# Shaping a nanobody interface against NusG

NusG is a bacterial transcription termination and antitermination protein that associates with RNA polymerase.

Target sequence: MALKWYIVQVYSGFESKVKAALDDRIASSMHPEKFGGVVVPTEEIVELVKGKRKTSSRKFYPGYILVRMELDDETWHVINDTAKVSGFLGGREKPAPLSDEEAESILQRMEAGKLKPQPKYFFEYGDEIRVIAGPFKNFNGTVEDVNPEKGKIKVLVSIFGRSTPVELEFVQVTKL

Starting nanobody: EVQLVESGGGLVQAGGSLRLSCVASGINISGHYMAWYRQPPGNERDWVATIGPKGTRYADSVKGRFTVSRDNAKNTLYLQMNSLEPEDTATYYCWDRLKDIWGQGTLVTVSS

The predicted pose of the binder on its target:
């Protein structure tokens, strides 16, 4: 019994709902052993919301899910008859399976994101930025230091040919 | 290295109970489709139970006697076996169906 990875197109924004529906249908199907899993490719990110850290999820392949399964007429209907599923990538006669190596790379990226969620605002020392709010609006600068816990960033802003250190909030700058 | 290691097998009298463990390392099994299989002496592997995100399924021969469960904090799959019969004698294997990885098995012998 050989399970393969298949790419299934779904309506964008419905990936998690389709996963839940498929998991339910698989649990009640005649042959649940023909399925190995349903995966929504996401990574966790960290946001600063009202000064507090909040973890959320970001989909890195919107509109697609991965299904490990044995593909036959029965299992095809379990997938394709589910609401908000558009179908297998490549169609039924020419489905586009992922290799185990490709799928493993995606799964590892998901696991890495759970251990080290990426920040929504990502600034590093030396990044070029533009100030977009406050008294230094429209000046360019270079990141000197980042304080993610306070949502603060120290920037060397060029004013009259001088580099002036200025403390700003993340929302006041954008990367160039 | 990814591994599944079964333990908890041994000799038990008919009517007795055992709990098998399958400890995963190198992968997180939370939410995975996983299964228990058994291989009686001189026979092929037979399906015992499946656990997925939304439920469990059991072979007719073990329904009501065996329970599969998962402890995500310990990264361990369990098989609680009650009311054991001599026909339950086998090597028991766990299988992570998402990653297609088998354990090496643990022997259960049920004497009359």
């Amino acid at each position: 019994m050989a399970l393969k990875w298949y790419i299934v197109q779904v309506y964008s924004g419905f990936e998690s709902k389709v996963k839940a529906a498929l998991d339910d249908r698989i649990a009640s199907s005649m042959h649940p052993e023909k399925f190995g899993g349903v995966v929504v490719p996401t990574e966790e990110i960290v946001e600063l919301v009202k000064g507090k850290r909040k973890t959320s999820s970001r989909k890195f392949y919107p509109g697609y899910i991965l299904v490990r399964m044995e593909l036959d007429d029965e299992t095809w209907h379990v997938i394709n008859d589910t609401a908000k599923v558009s179908g297998f990538l490549g169609g039924r006669e020419k489905p586009a399976p992922l290799s185990d190596e490709e799928a493993e790379s995606i799964l590892q990226r998901m696991e890495a994101g759970k251990l080290k969620p990426q920040p929504k605002y990502f600034f590093e020392y030396g990044d070029e930025i533009r100030v977009i709010a406050g008294p230094f609006k429209n000046f360019n600068g270079t990141v000197e230091d980042v304080n993610p816990e306070k949502g603060k960033i120290k920037v060397l802003v060029s004013i009259f040919g001088r580099s002036t250190p200025v403390e700003l909030e993340f929302v006041q700058v954008t990367k160039l | 290295e990814v591994q599944l290691v079964e333990s908890g097998g041994g000799l038990v009298q008919a009517g007795g109970s055992l709990r098998l463990s399958c400890v995963a390392s190198g992968i997180n099994i939370s939410g995975h489709y996983m299964a228990w299989y058994r291989q009686p002496p001189g026979n092929e592997r037979d399906w015992v139970a499946t656990i997925g995100p939304k439920g469990t399924r059991y072979a007719d021969s073990v329904k009501g006697r065996f329970t599969v469960s998962r402890d995500n904090a310990k990264n361990t799959l369990y098989l609680q076996m009650n009311s054991l019969e001599p026909e339950d004698t086998a090597t028991y294997y766990c299988w992570d169906r998402l990653k297609d990885i088998w354990g090496q098995g643990t022997l259960v012998t049920v004497s009359s």

Numbering runs sequentially along each chain and follows no antibody scheme. The site on NusG spans a helix bearing D23, D24 and A27, the stretch from S29 to F35, strand residues including G36, G37 and R68, and another helix bearing E104.

All structures and binding effects described here come from computation rather than measurement. Each mutant is built from and compared with the template, the best design so far. Substitutions always belong to the binder.

## CDR3 at the strands

The first mutant, L98H with K99R, is predicted to bind much worse. In the template, binder L98 rests against target W5 and G37 and hydrogen-bonds through its backbone to G36 and R68, while binder K99 pairs with target E104. The mutant has no reliable docking. Polar histidine may suit leucine's niche poorly, but neither substitution is isolated.

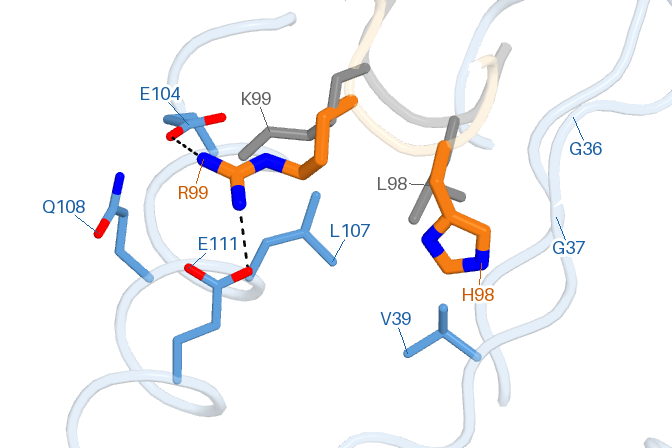
L98H and K99R near target G36, G37 and E104, with old side chains gray, new ones orange and target residues blue. Dashes in these pictures mark polar contacts in a single prediction; some don't hold up in repeat predictions, and the text doesn't count them.

R97G is predicted to be beneficial and becomes the template. The arginine hydrogen-bonds to the backbone of target E33 and F35, whereas glycine only grazes G36 and R68. Yet contacts appear elsewhere: binder W47 meets target P32, binder R57 packs against target A27, and binder W95 reaches target L3. Removing a bulky side chain probably lets the surfaces settle closer.

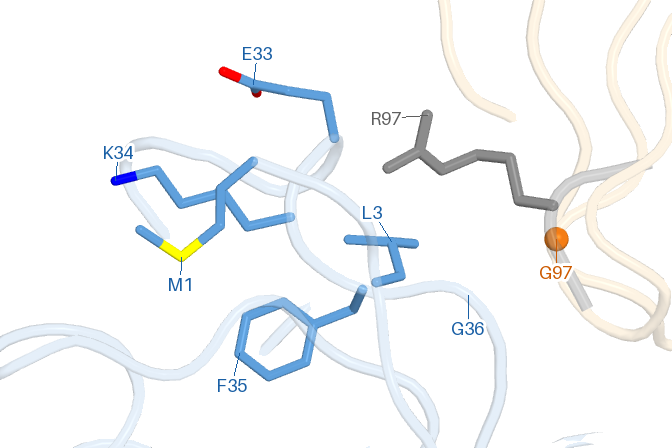
R97G with target L3, E33, F35 and G36.

## CDR1 and the neighboring loops

Y33D with D100E is predicted to be strongly deleterious. Binder Y33 hydrogen-bonds to target D23 and covers I26, G36 and G37, and binder D100 forms a salt bridge with target R68. No dependable pose emerges for the mutant. Aspartate would remove the ring and bring negative charge near target D23, a plausible but unisolated cause.

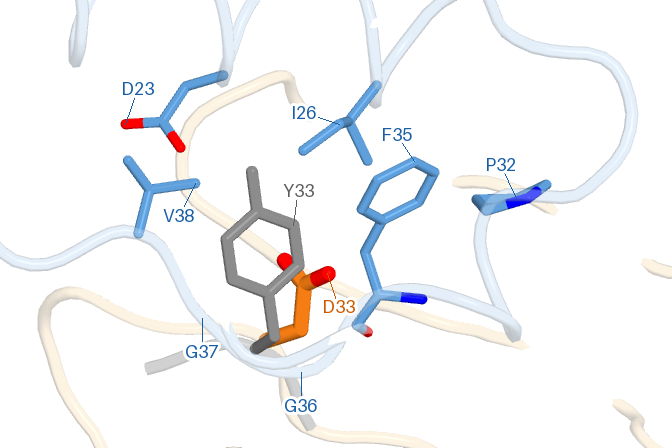
Y33D, laid onto the template's pose, with target D23, I26, G36 and G37.

Pairing Y33F with K54R also gives much worse predicted binding. Phenylalanine keeps the ring contacts but cannot hydrogen-bond to target D23. Arginine retains lysine's salt bridge to target D24 and additionally touches A20. Binder L98 and D100 lose packing against target L107 and R68, respectively. The missing hydroxyl is the likelier culprit.

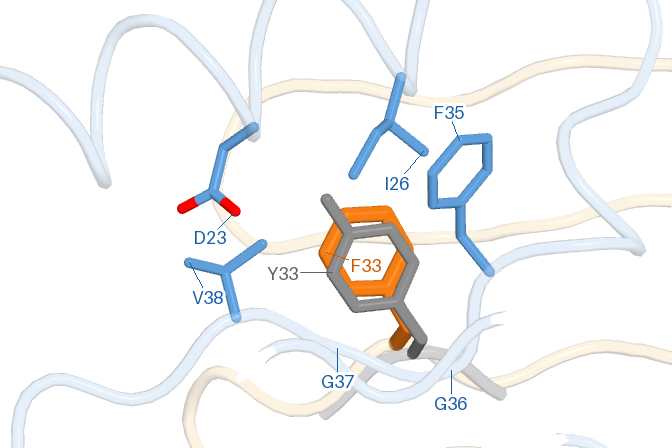
Y33F with target D23, I26, G36 and G37.

For G97R with D100S, the prediction is strongly deleterious. The restored arginine hydrogen-bonds to the backbone of target P32 and E33, while serine trades the salt bridge with target R68 for a hydrogen bond. Binder W47 leaves target P32, and binder R57 leaves target A27. This fits the idea that bulk at 97 holds the surfaces apart, although D100S may contribute.

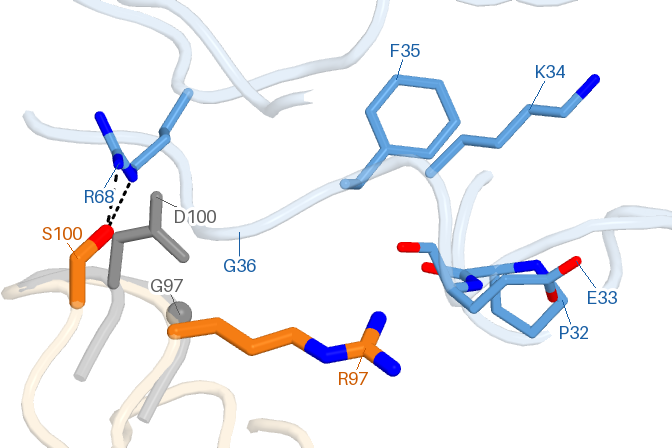
G97R and D100S with target P32, E33 and R68.

## CDR2 along the D23 helix

K54R alone is predicted to be neutral. Either basic residue lies against target D23 and pairs with D24, and arginine's extra contact with A20 brings no evident gain. The earlier loss with Y33F and K54R therefore points to Y33F, and so to the tyrosine hydroxyl.

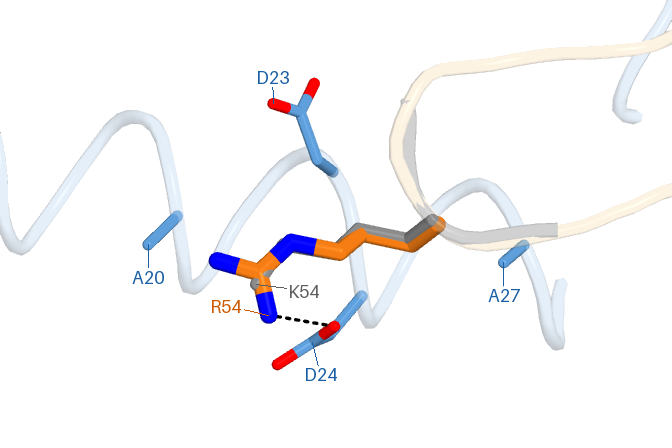
K54R with target A20, D23 and D24.

The combination K54G, R57K and K99R is predicted to bind better, and all three substitutions enter the template. Glycine gives up the salt bridge to target D24. Lysine at 57 keeps the backbone hydrogen bond to target S29 and the contact with P32, but releases A27. Arginine at 99 still pairs with target E104. Binder Y33 gains target V38, while binder D100 loses its salt bridge to target R68. The contacts do not explain the gain, but both lost salt bridges appear dispensable here.

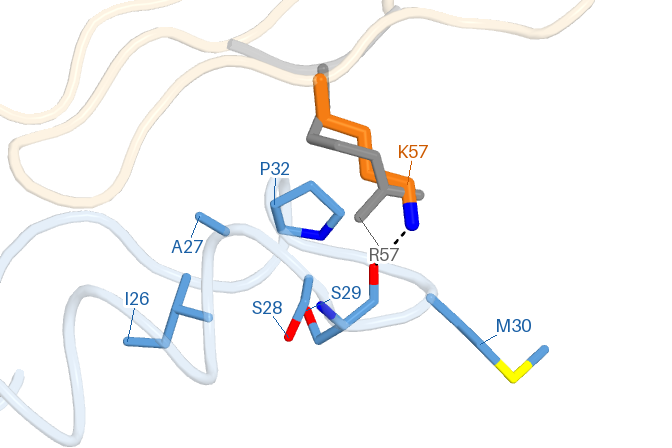
R57K with target A27, S29 and P32.

## The surface around G36

P53A with G97L is predicted to bind far worse. Alanine touches target D23 just as proline does. Leucine presses against target E33 and G36, where glycine makes little contact, and binder W47 and W95 lose target P32 and L3. Crowding at 97 is again plausible, though losing proline's rigidity could also matter.

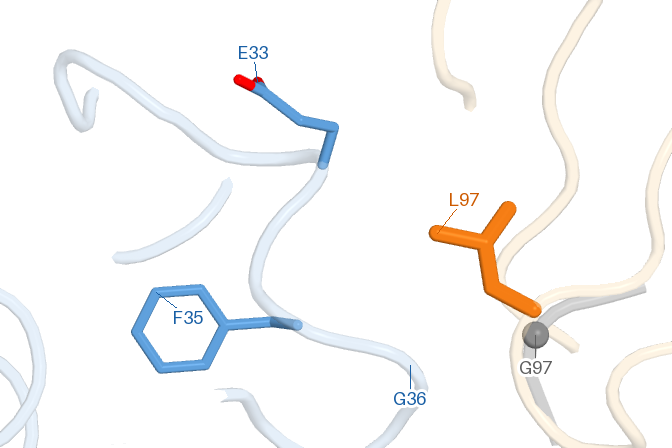
G97L with target E33, F35 and G36.

Combining G97L with D100R is predicted to be severely deleterious. In the template, binder G97 skims target G36 and R68, and binder D100 lies against that arginine. The mutant cannot be placed with confidence. Added bulk at 97 and like charges facing each other at 100 could both be responsible.

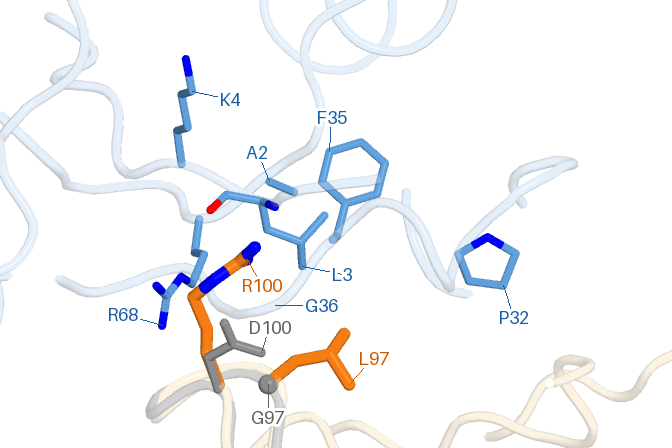
G97L and D100R, laid onto the template's pose, with target F35, G36 and R68.

Y33G with R99N brings a large drop in predicted binding, and the docking is uncertain. Glycine removes the ring and hydroxyl that engage target D23, I26 and G36 to V38. Asparagine removes the charge that pairs with target E104. Either loss might suffice.

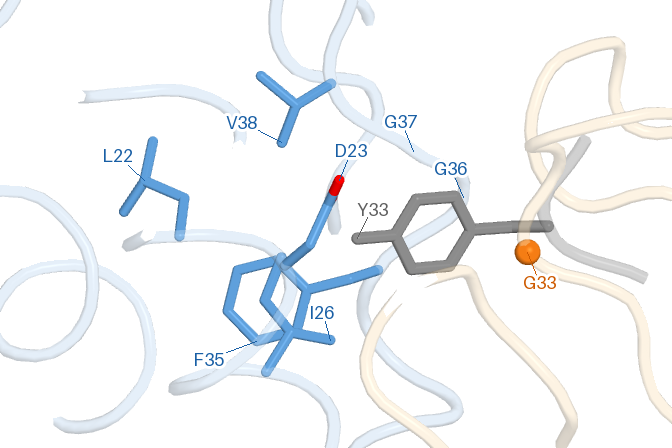
Y33G with target D23, I26, G36 and V38.

## CDR2 beside A27

H32N with G52T is predicted to be beneficial, and both are carried forward. Binder position 32 has no persistent target contact as histidine or asparagine. Threonine at 52, unlike glycine, hydrogen-bonds to the backbone of target D23 and nestles against A27. Binder Y33 exchanges target V38 for F35, and binder R99 adds packing against target E104. Threonine's hydroxyl and methyl offer an attractive explanation, but H32N may act indirectly.

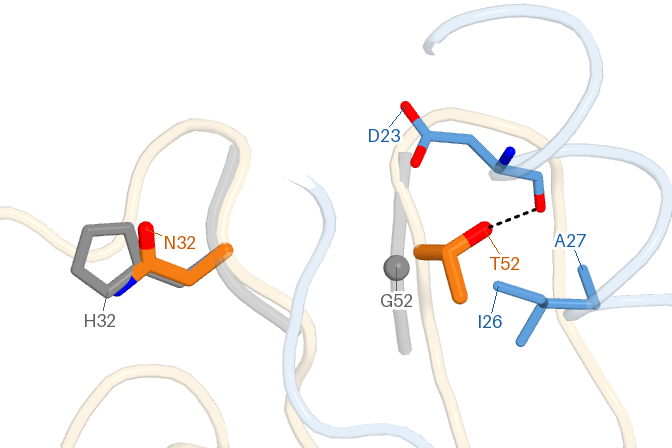
G52T and H32N with target D23, I26 and A27.

G55K is predicted to bind worse. Glycine only brushes target A27, whereas lysine lies against it and hydrogen-bonds to S28. These added contacts do not account for the loss. Perhaps the loop needs a backbone shape that glycine adopts more easily.

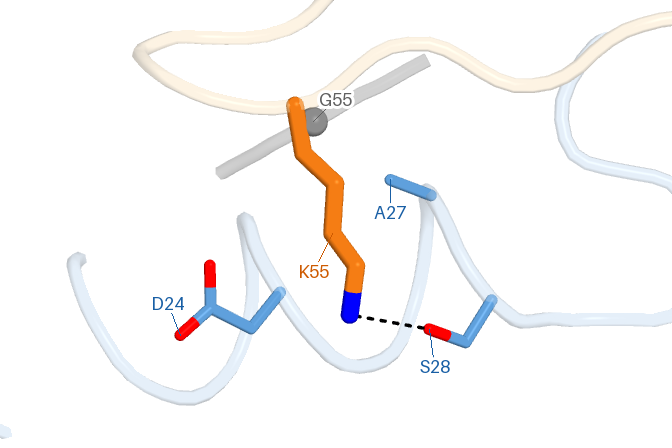
G55K with target D24, A27 and S28.

## CDR3 and CDR1 around F35

Together, G97N, R99N and D100E are predicted to be highly deleterious. Asparagine at 97 adds a hydrogen bond to the backbone of target F35, and glutamate at 100 forms a salt bridge to target R68. However, asparagine at 99 abandons arginine's salt bridges to target E104 and E111 and its contact with L107. Binder L98 also loses its backbone hydrogen bond to target R68, and binder W47 and W95 lose target E33 and L3. These losses seem to outweigh the new bonds.

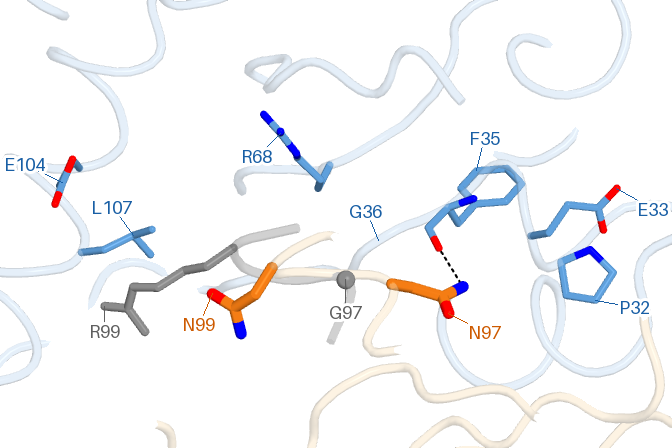
G97N and R99N with target F35, G36, E104 and L107.

On its own, Y33N is predicted to bind much worse. Asparagine finds backbone hydrogen bonds with target F35 and G36 but loses D23, I26 and G37. Binder T52 also loses its contact with target A27. A short amide apparently cannot replace a ring that covers this surface and delivers a hydroxyl to target D23.

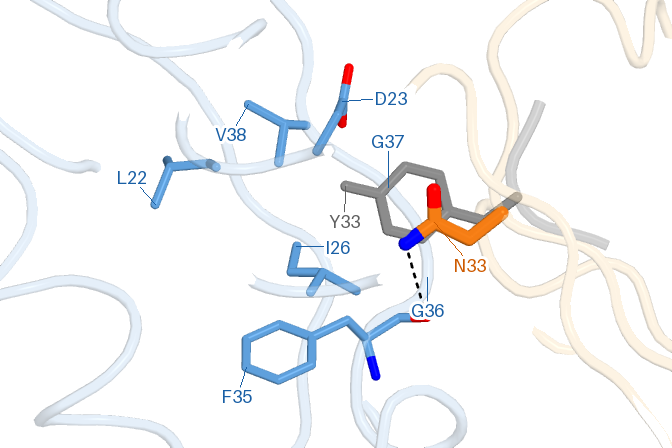
Y33N with target D23, I26, F35 and G36.

## The edges at P32 and L3

T50K with D100Q is predicted to be deleterious. Lysine keeps threonine's contact with target P32 and adds hydrogen bonds to the backbone of P32 and F35. Glutamine reaches target L3 and R68, where aspartate scarcely touches R68. Binder T52 loses its contact with target A27, hinting that CDR2 shifts, but the contacts leave the cause unclear.

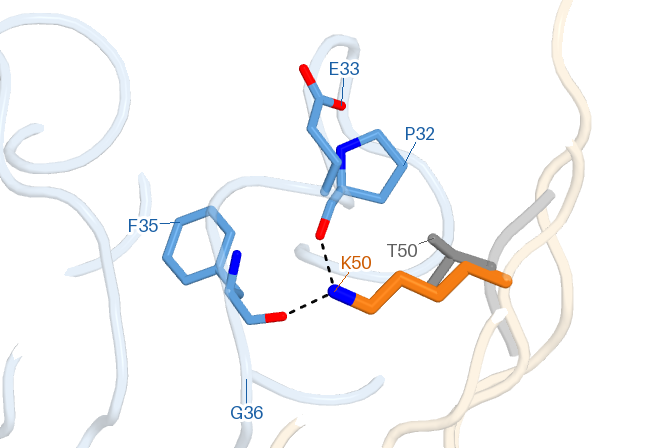
T50K with target P32, E33 and F35.

## The whole interface

The best design carries H32N, G52T, K54G, R57K, R97G and K99R. It is predicted to bind far better than the start, and its modelled interface is confident.

Final nanobody: EVQLVESGGGLVQAGGSLRLSCVASGINISGNYMAWYRQPPGNERDWVATITPGGTKYADSVKGRFTVSRDNAKNTLYLQMNSLEPEDTATYYCWDGLRDIWGQGTLVTVSS

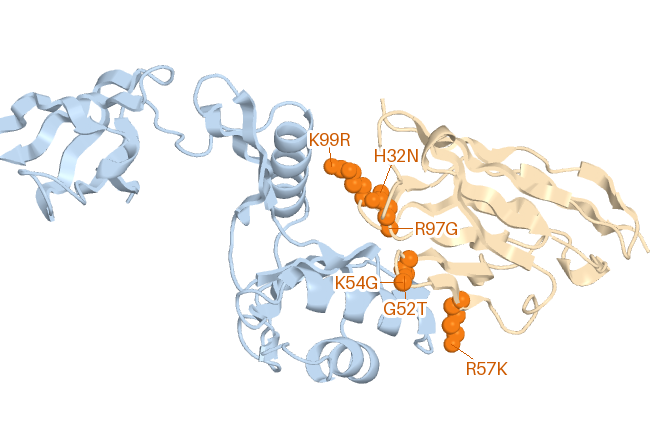
The final complex, with NusG pale blue, the nanobody pale orange and side chains that differ from the start as orange spheres.

The predictions favor tyrosine at binder position 33, with its ring over target I26 and F35 to G37 and its hydroxyl at D23. They favor glycine at 97, which seems to let binder W47 and W95 reach target P32 and L3. The preferred design keeps leucine at 98 against target W5 and L107, with a long basic residue at 99 facing E104 and E111, although neither position is tested alone. In CDR2, it has a compact threonine at 52 against the D23 helix and a basic residue at 57 reaching the backbone of target S29.

The predictions argue against replacing binder Y33, adding bulk at 97 or putting lysine at 55. Extra hydrogen bonds and salt bridges offer no assured gain at this site, especially when they come at the expense of existing packing.